The target is LPS-assembly lipoprotein LptE from Pectobacterium atrosepticum.

Target sequence: CGFHLRGTTQVPAQLQTLVLDSSDPYGPLTRAVREQLRLSDVKIVDDATRQDIPSLRVLSSSETRDTVSIFQDGKTAEYQMVLTLQAQVLMPGEDIYPLSVTVFRTFFDNPLAALAKDAEQDIVRQEMREQAAQQLVRKLLTINGSQEVKNRLQSTDSPTAAKRS

Starting minibinder sequence: SYYRMIFPDEDLRRIIRYARESIRYLRRIKRGDRRARRRFMRAFERLVNLMGLYDMEAPELFNILMRIMRNMKRFSPDEKIRLLRRFLRLLD

The predicted pose of the binder on its target:
């Protein structure tokens, strides 16, 4: 007797196979998105001319780092890092759904230790890319549910206006 | 409010908790508590990342947080508190 141990999100039938298109197809963020799609059992198809399946388009991203404070001892600085990602899902029939992701991290570091600083920041950047990919895929796989909630909140029909029985 | 219909109960409880913690730590920062800065940044980080899952459903709420994030160095603790209180009022 077997059972299936699954994550909390099922892949909707129409999203089980998709084209992945990216402005930076071999960059580390796109690699993270590709890996997250595989982990979520989404099949990636190489043929961008397929119009019978959805496509996920990674349009742009940015990774920024800002110094937020320096402690008075001068040996500890607080940094914040922000990753933003803009994407689209193109559904067969030409419906387009914009997606965005923002990932935010803070860390403390010694501003005078350049080598250790670079290594720690690379670890944080990679963690942020992995989280952004997770969030993007989660938003992709839940796109129909989010639309249903919006449709219910926008309903104009009132049950209290029922006609005489 | 309208936004209470958007968030699962568990996420809504966490959003409110992180926003209130952020305000509490900002008040302690005003009083000179150096430990509160790290705690504020962690609470605010958790708030931003959780709210980011709902940026399309609740853009007004998310944009308040983005305004704080983009102005982290420029804004005083009082300005951040004012914005977080507005955030909580919109949730209510």
């Amino acid at each position: 007797c077997g059972f299936h141990l699954r994550g909390t999100t099922q892949v909707p039938a129409q999203l089980q196979t998709l084209v992945l298109d990216s402005s930076d197809p071999y960059g580390p963020l796109t690699r993270a998105v590709r890996e997250q799609l595989r982990l979520s059992d989404v099949k990636i198809v190489d043929d961008a001319t397929r119009q019978d399946i959805p496509s996920l388009r990674v349009l742009s991203s940015s990774e920024t780092r800002d110094t937020v404070s320096i402690f008075q001892d001068g040996k500890t600085a607080e940094y914040q890092m922000v990753l933003t990602l803009q994407a689209q899902v193109l559904m067969p029939g030409e419906d387009i759904y914009p997606l965005s992701v923002t990932v935010f991290r803070t860390f403390f570091d010694n501003p005078l230790a350049a080598l250790a600083k670079d290594a720690e920041q690379d670890i944080v950047r990679q963690e942020m890319r992995e989280q952004a990919a997770q969030q993007l895929v989660r938003k992709l796989l839940t796109i129909n549910g989010s639309q249903e909630v919006k449709n219910r909140l926008q309903s104009t029909d009132s049950p209290t206006a029922a006609k005489r029985s | 409010s309208y936004y209470r219909m958007i968030f699962p109960d568990e996420d809504l409880r966490r959003i409110i908790r992180y926003a209130r913690e952020s305000i509490r730590y900002l008040r302690r920062i005003k009083r000179g508590d150096r430990r509160a800065r790290r705690r504020f940044m962690r609470a605010f980080e958790r708030l931003v990342n959780l709210m980011g899952l709902y940026d399309m459903e609740a853009p007004e709420l998310f944009n308040i947080l983005m305004r704080i994030m983009r102005n982290m160095k420029r804004f005083s603790p009082d300005e951040k508190i004012r914005l977080l209180r507005r955030f909580l009022r919109l949730l209510d």

All structures and binding effects here are computed predictions, not measurements.

## Step 1: Tyr2Pro + Asp55Ser

If the binder undergoes Tyr2Pro + Asp55Ser, its complex with the target is predicted to form less readily. In binder helix 3, Asp55 hydrogen-bonds to target Ser100 and forms a salt bridge with target Lys139; serine offers only a hydrogen bond to the lysine. In helix 1, Pro2 rests against target Pro159 and Thr160, whereas tyrosine had no lasting partner. The lost charge is a plausible cause, though this step does not separate the mutations. The starting design remains the running best.

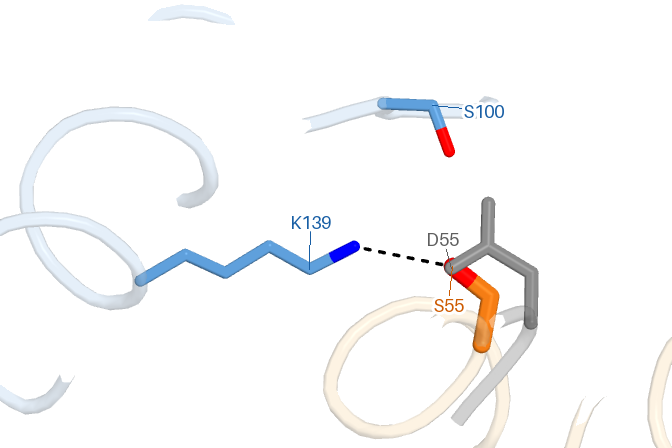
Asp55Ser beside target Ser100 and Lys139, with the old side chain in gray, the new one in orange and target residues in blue. Throughout, dashed lines are the polar contacts of just the one model drawn; only those that persist from model to model count as bonds in the text.

## Step 2: Met56Asp + Phe62Met

Predicted binding after Met56Asp + Phe62Met is weaker. Binder Met56 only grazes target Pro98, while aspartate hydrogen-bonds to target Ser100 and pairs with target Lys139. In binder helix 4, Met62 lies against target Thr102 as phenylalanine did. The new contacts look favorable, so the cost may come from crowding a second acid beside binder Asp55 or from losing the aromatic ring. Neither mutation is kept.

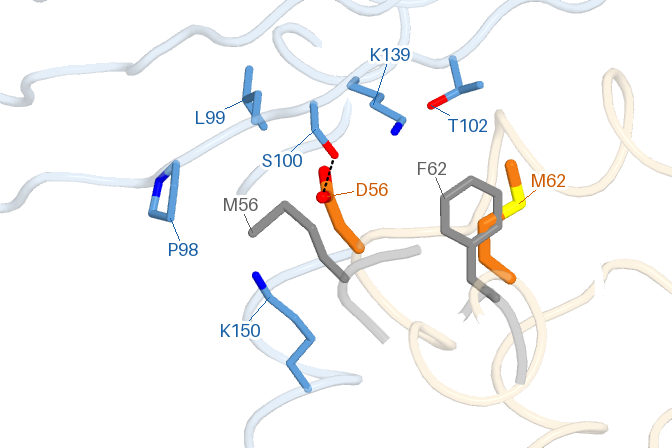
Met56Asp and Phe62Met, with target Pro98, Ser100, Thr102 and Lys139.

## Step 3: Arg37His + Leu53Lys

With Arg37His + Leu53Lys in place, modelled binding stays about level. Binder residue 37 switches its hydrogen bond from target Ser69 to Glu78. Leu53 lies against target Gln135 and Arg138, whereas lysine only brushes Gln135 and Lys139. These helix 3 positions may be tolerant, or the effects may cancel. The running best is unchanged.

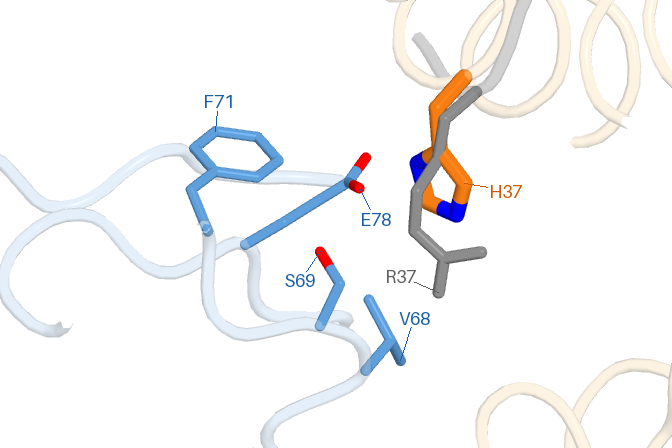
Arg37His near target Ser69 and Glu78.

## Step 4: Asp55Ser

Following Asp55Ser alone, the complex shows impaired binding in the prediction. The hydrogen bond to target Ser100 again disappears, and the salt bridge to target Lys139 gives way to a hydrogen bond. This suggests that the lysine prefers a carboxylate to a neutral hydroxyl, which could also account for step 1. Asp55 stays in the running best.

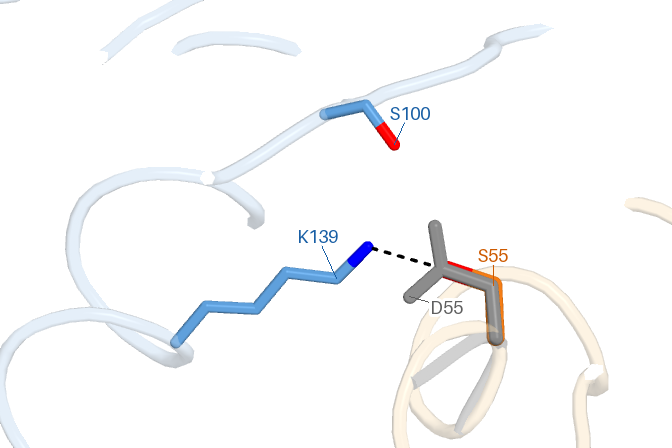
Asp55Ser with target Ser100 and Lys139, the old binder superimposed on the new pose.

## Step 5: Met5Trp + Arg34His + Arg38Val + Glu45Gly

If the binder takes on Met5Trp + Arg34His + Arg38Val + Glu45Gly, the complex is expected to form less readily. Binder Glu45 lies along target Phe104 and Arg105 and hydrogen-bonds to the backbone and side chain of target Thr106. Glycine retains only a faint touch on Phe104, and binder Phe44 also leaves that ring. Val38 gives up arginine's packing against target Phe108. Trp5 merely skims target His4, and residue 34 has no stable partner in either form. Removing the Glu45 side chain seems the likeliest cause, but it is not isolated. The set is dropped.

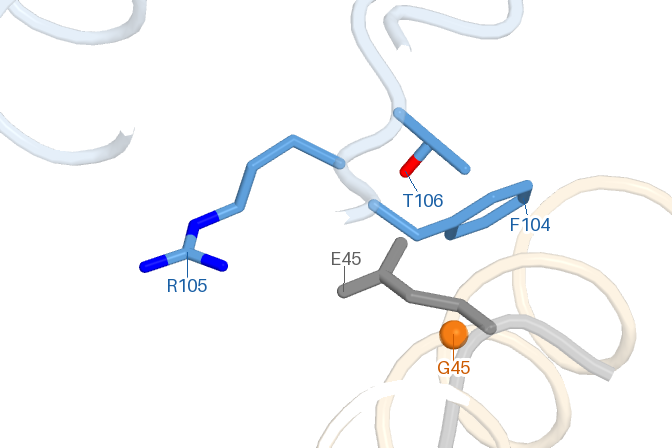
Glu45Gly opposite target Phe104, Arg105 and Thr106.

## Step 6: Tyr2Pro + Ile15Ala + Asp55Ser + Met56Asp

Computed binding after Tyr2Pro + Ile15Ala + Asp55Ser + Met56Asp is slightly stronger. The binder's acid effectively moves one place along: Asp56 takes over the hydrogen bond to target Ser100 and the salt bridge to target Lys139, while Ser55 also hydrogen-bonds to the lysine. This may satisfy the site without the adjacent negative charges of step 2.

Binder Pro2, Met5 and Ile6 settle against the target helix bearing Val149, Arg152 and Leu153. Position 15, in helix 2, stays out of contact. No single mutation can take the credit, and all four enter the running best.

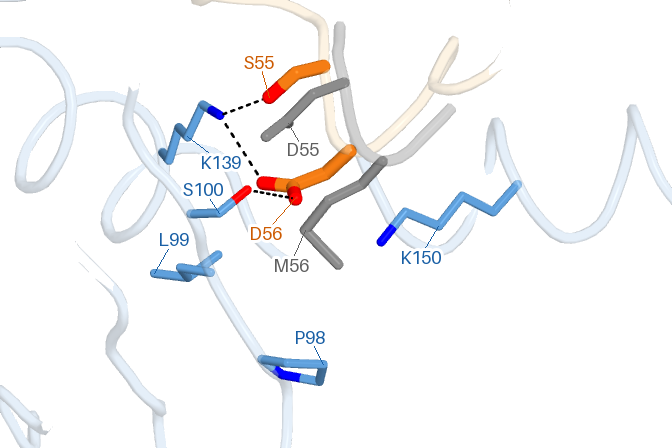
Met56Asp and Asp55Ser around target Ser100 and Lys139.

## Step 7: Asn49Met

With Asn49Met in place, predicted binding falls sharply. Asn49, in binder helix 3, hydrogen-bonds to the backbone of target Phe104. Methionine lacks an amide for that job and rests on target Gln131 instead, while binder Phe44 loses its contact with Phe104. The asparagine probably helps hold the helix in register with the target strand, and it is retained.

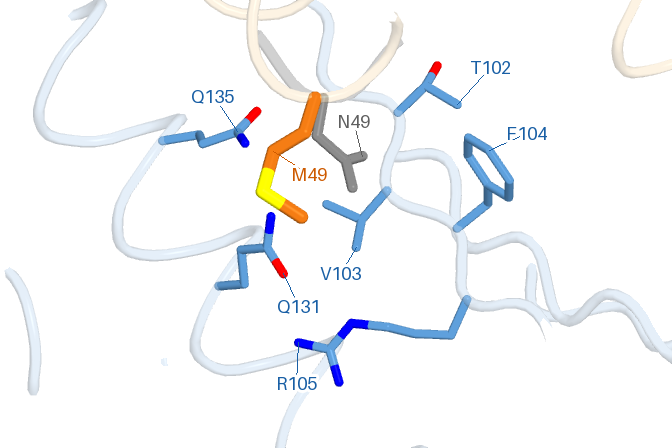
Asn49Met with target Phe104 and Gln131.

## Step 8: Glu21Asp

Following Glu21Asp, modelled binding is essentially unchanged. Neither acid at this helix 2 position steadily engages the target. Binder Met5 and Ile6 lose their packing against target Val149, Arg152 and Leu153, while binder Arg4 gains hydrogen bonding to target Arg164 despite their like charges. The helix 1 contacts therefore look easy to exchange. The mutation is not carried forward.

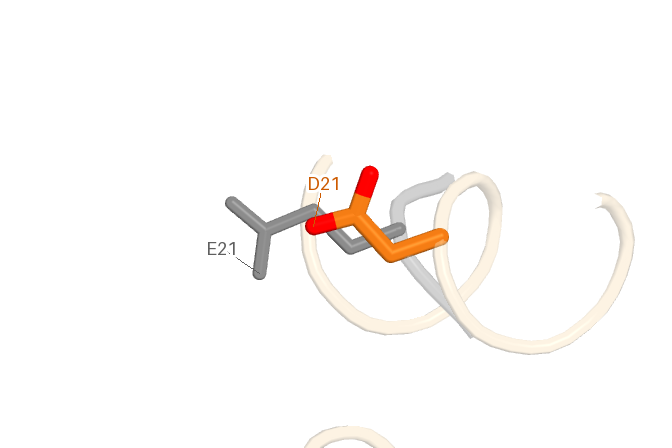
Glu21Asp, with no target residue near enough to draw.

## Step 9: Asp56Ala

If the binder undergoes Asp56Ala, the complex is predicted to form far less readily. Alanine can neither hydrogen-bond to target Ser100 nor balance the charge of target Lys139, which it scarcely reaches. With serine already at binder position 55, neither position supplies an acid, which probably explains the large loss. New contacts with target Phe71 and Phe108 do not make up for it. Asp56 stays.

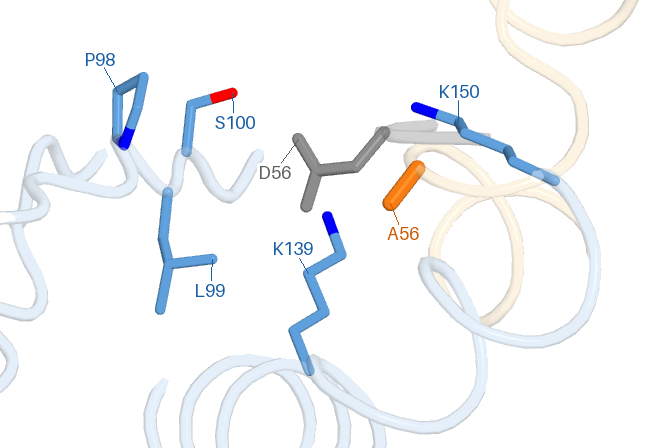
Asp56Ala beside target Ser100 and Lys139.

## Step 10: Arg38Leu + Asp56Trp

Expected binding after Arg38Leu + Asp56Trp is much weaker. Binder Leu38 preserves the contact with target Phe108. Trp56 spreads over target Leu99, Lys139, Ile143 and Ser146 and hydrogen-bonds to Ser146, but the salt bridge and the bond to target Ser100 vanish. So does the backbone hydrogen bond from binder Gly52 to Lys139. Read alongside step 9, this suggests that broader packing cannot replace the charge pairing. Both mutations are dropped.

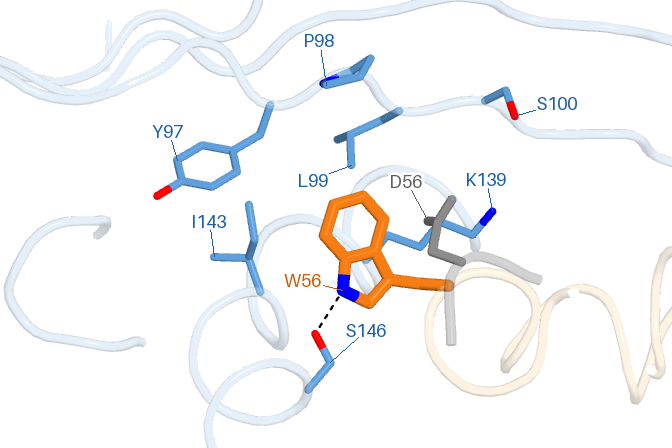
Asp56Trp among target Leu99, Ser100, Lys139, Ile143 and Ser146.

## Step 11: Met5Glu + Asn49Met + Glu57Leu + Phe62Ser

With Met5Glu + Asn49Met + Glu57Leu + Phe62Ser in place, computed binding falls steeply. The binder shifts on the target. Its Glu5 and Ser62 lose the packing against target Arg152 and Thr102, respectively, and Met49 again forfeits the bond to the target Phe104 backbone. Leu57 lies against target Ser146, Val149 and Lys150 but loses glutamate's hydrogen bond to Ser146. Asn49Met alone is very costly in step 7, so the other mutations cannot be judged separately. None is kept.

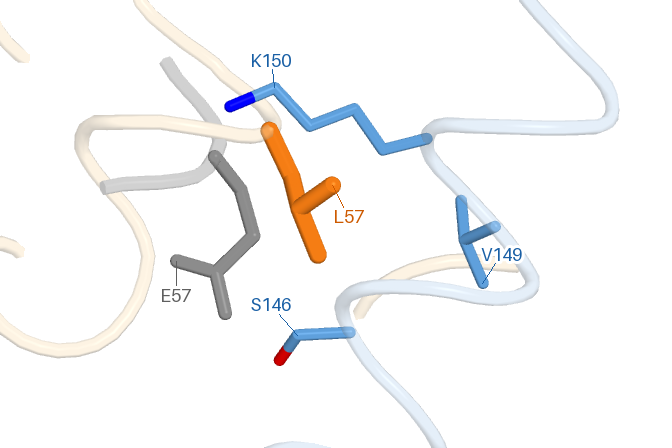
Glu57Leu against target Ser146, Val149 and Lys150.

## Step 12: Met72Leu

Following Met72Leu, the complex shows greatly impaired binding in the model. Leucine, in binder helix 4, keeps methionine's contact with target Val68 and adds target Phe104, so its own contacts do not explain the result. Binder Met69, however, loses its backbone hydrogen bond to target Gln80. Perhaps the branched side chain seats the helix less well than flexible methionine does. Met72 stays.

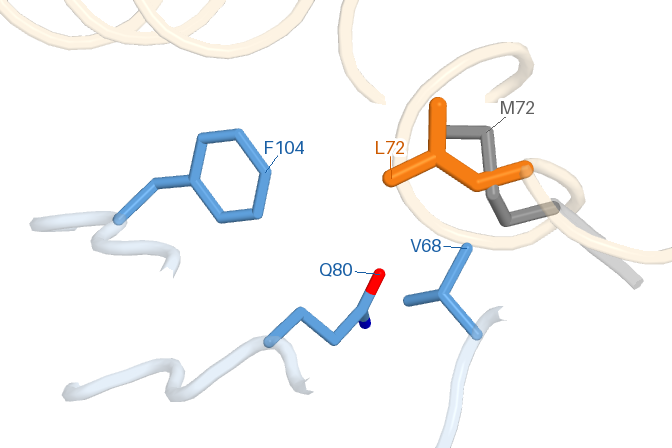
Met72Leu with target Val68, Gln80 and Phe104.

## Step 13: Pro2Tyr

If the binder reverts through Pro2Tyr, the complex is expected to form about as readily. Proline's contact with target Leu153 disappears, along with the packing of binder Met5 and Ile6 against the same target helix, while binder Arg37 and Asn49 gain contacts elsewhere. As in step 8, helix 1 seems to matter little, making proline an unlikely source of the gain in step 6. The running best keeps Pro2.

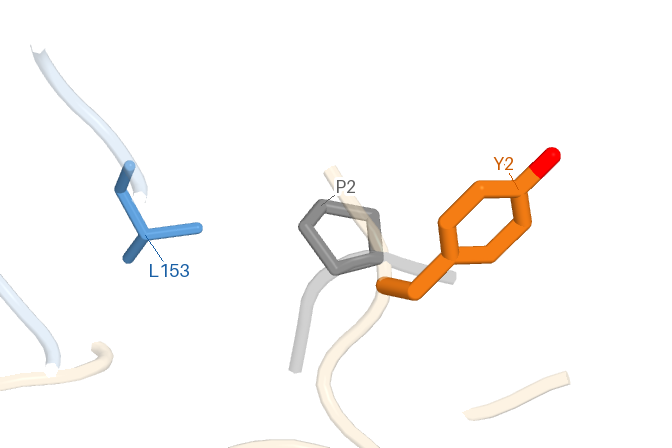
Pro2Tyr near target Leu153.

## Step 14: Gly52Ala

Predicted binding after Gly52Ala is stronger. Binder residue 52 keeps its backbone hydrogen bond to target Lys139, and the new methyl group meets target Thr102. Binder Asp56 also gains a hydrogen bond to the backbone of target Ser100. Alanine probably fills a small gap, and its greater helix propensity may steady helix 3. The mutation joins the running best.

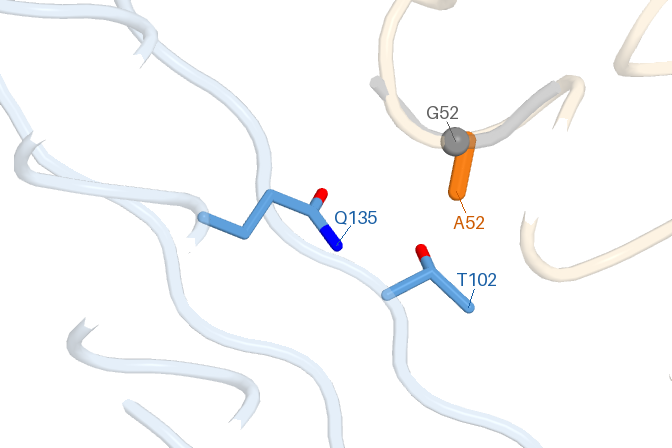
Gly52Ala with target Thr102 and Gln135.

## Step 15: Pro2Tyr + Ala52Gly + Leu53Asp + Asp56Met

With Pro2Tyr + Ala52Gly + Leu53Asp + Asp56Met in place, modelled binding drops a long way. Binder Met56 lies against target Pro98 and Leu99 but loses the polar links to target Ser100 and Lys139, and Gly52 no longer reaches target Thr102. Steps 9 and 14 suggest that both losses matter. Asp53 gains a salt bridge to target Arg138, and Tyr2 meets target Leu153 and Pro159, without rescuing the design. The set is discarded.

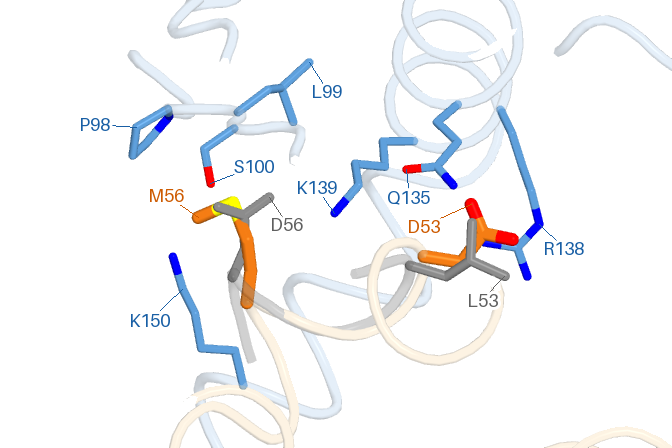
Asp56Met and Leu53Asp with target Pro98, Leu99, Ser100, Arg138 and Lys139.

## Step 16: Arg14Lys + Met69Val

Following Arg14Lys + Met69Val, the complex is predicted to show improved binding. In binder helix 4, Val69 keeps the backbone hydrogen bond to target Gln80 and the contact with target Phe104, while giving up target Val82. Residue 14, in helix 2, has no lasting target contact before or after. A compact valine may fit beside Phe104 with less flexibility to lose, but the contacts do not clearly explain the gain and neither mutation is tested alone. Both are kept.

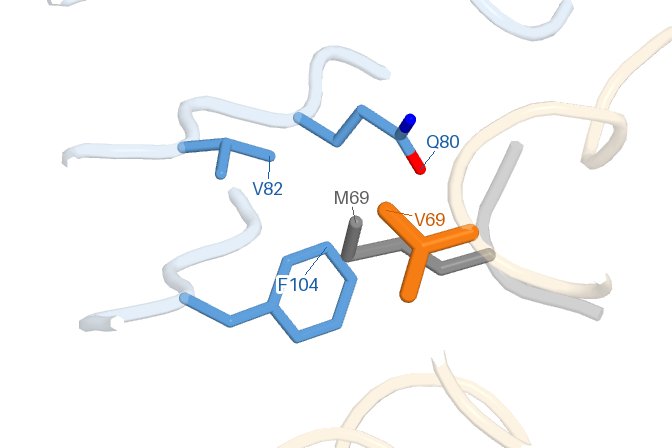
Met69Val beside target Gln80, Val82 and Phe104.

## Final design

The design from step 16 is the overall best, with far stronger predicted binding than the start. It carries Tyr2Pro + Arg14Lys + Ile15Ala + Gly52Ala + Asp55Ser + Met56Asp + Met69Val.

Final sequence: SPYRMIFPDEDLRKAIRYARESIRYLRRIKRGDRRARRRFMRAFERLVNLMALYSDEAPELFNILMRIVRNMKRFSPDEKIRLLRRFLRLLD

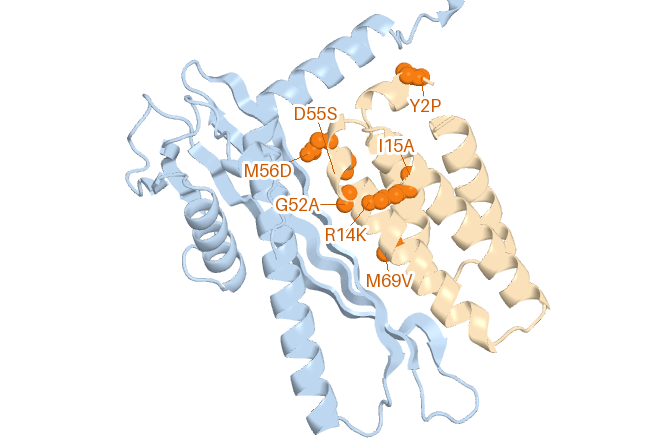
The final complex, with the target in pale blue, the binder in pale orange and side chains that differ from the start as orange spheres.

## What this target wants

The predictions favor a binder that lays helices 3 and 4 across the target strands around Thr102 and Phe104 and brings an acid to target Ser100 and Lys139. The best arrangement tried is binder Asp56 beside a neutral Ser55. Along helix 3, they favor alanine at 52 against target Thr102, asparagine at 49 for the target Phe104 backbone and, less certainly, glutamate at 45 for target Thr106.

Hydrophobic side chains complete the modelled interface: binder Phe44, Val48 and Val69 surround target Phe104, binder Phe62 and Met66 cover target Thr102, and binder Met72 meets target Val68 and Gln80. Binder positions 2 and 21 appear tolerant of the changes tried.

The predictions argue against leaving both 55 and 56 without an acid, trading the amide at 49 for a hydrophobic side chain, or replacing Met72 with leucine. In these models, extra packing does not compensate for losing the salt bridge to target Lys139 or the hydrogen bond to the target Phe104 backbone.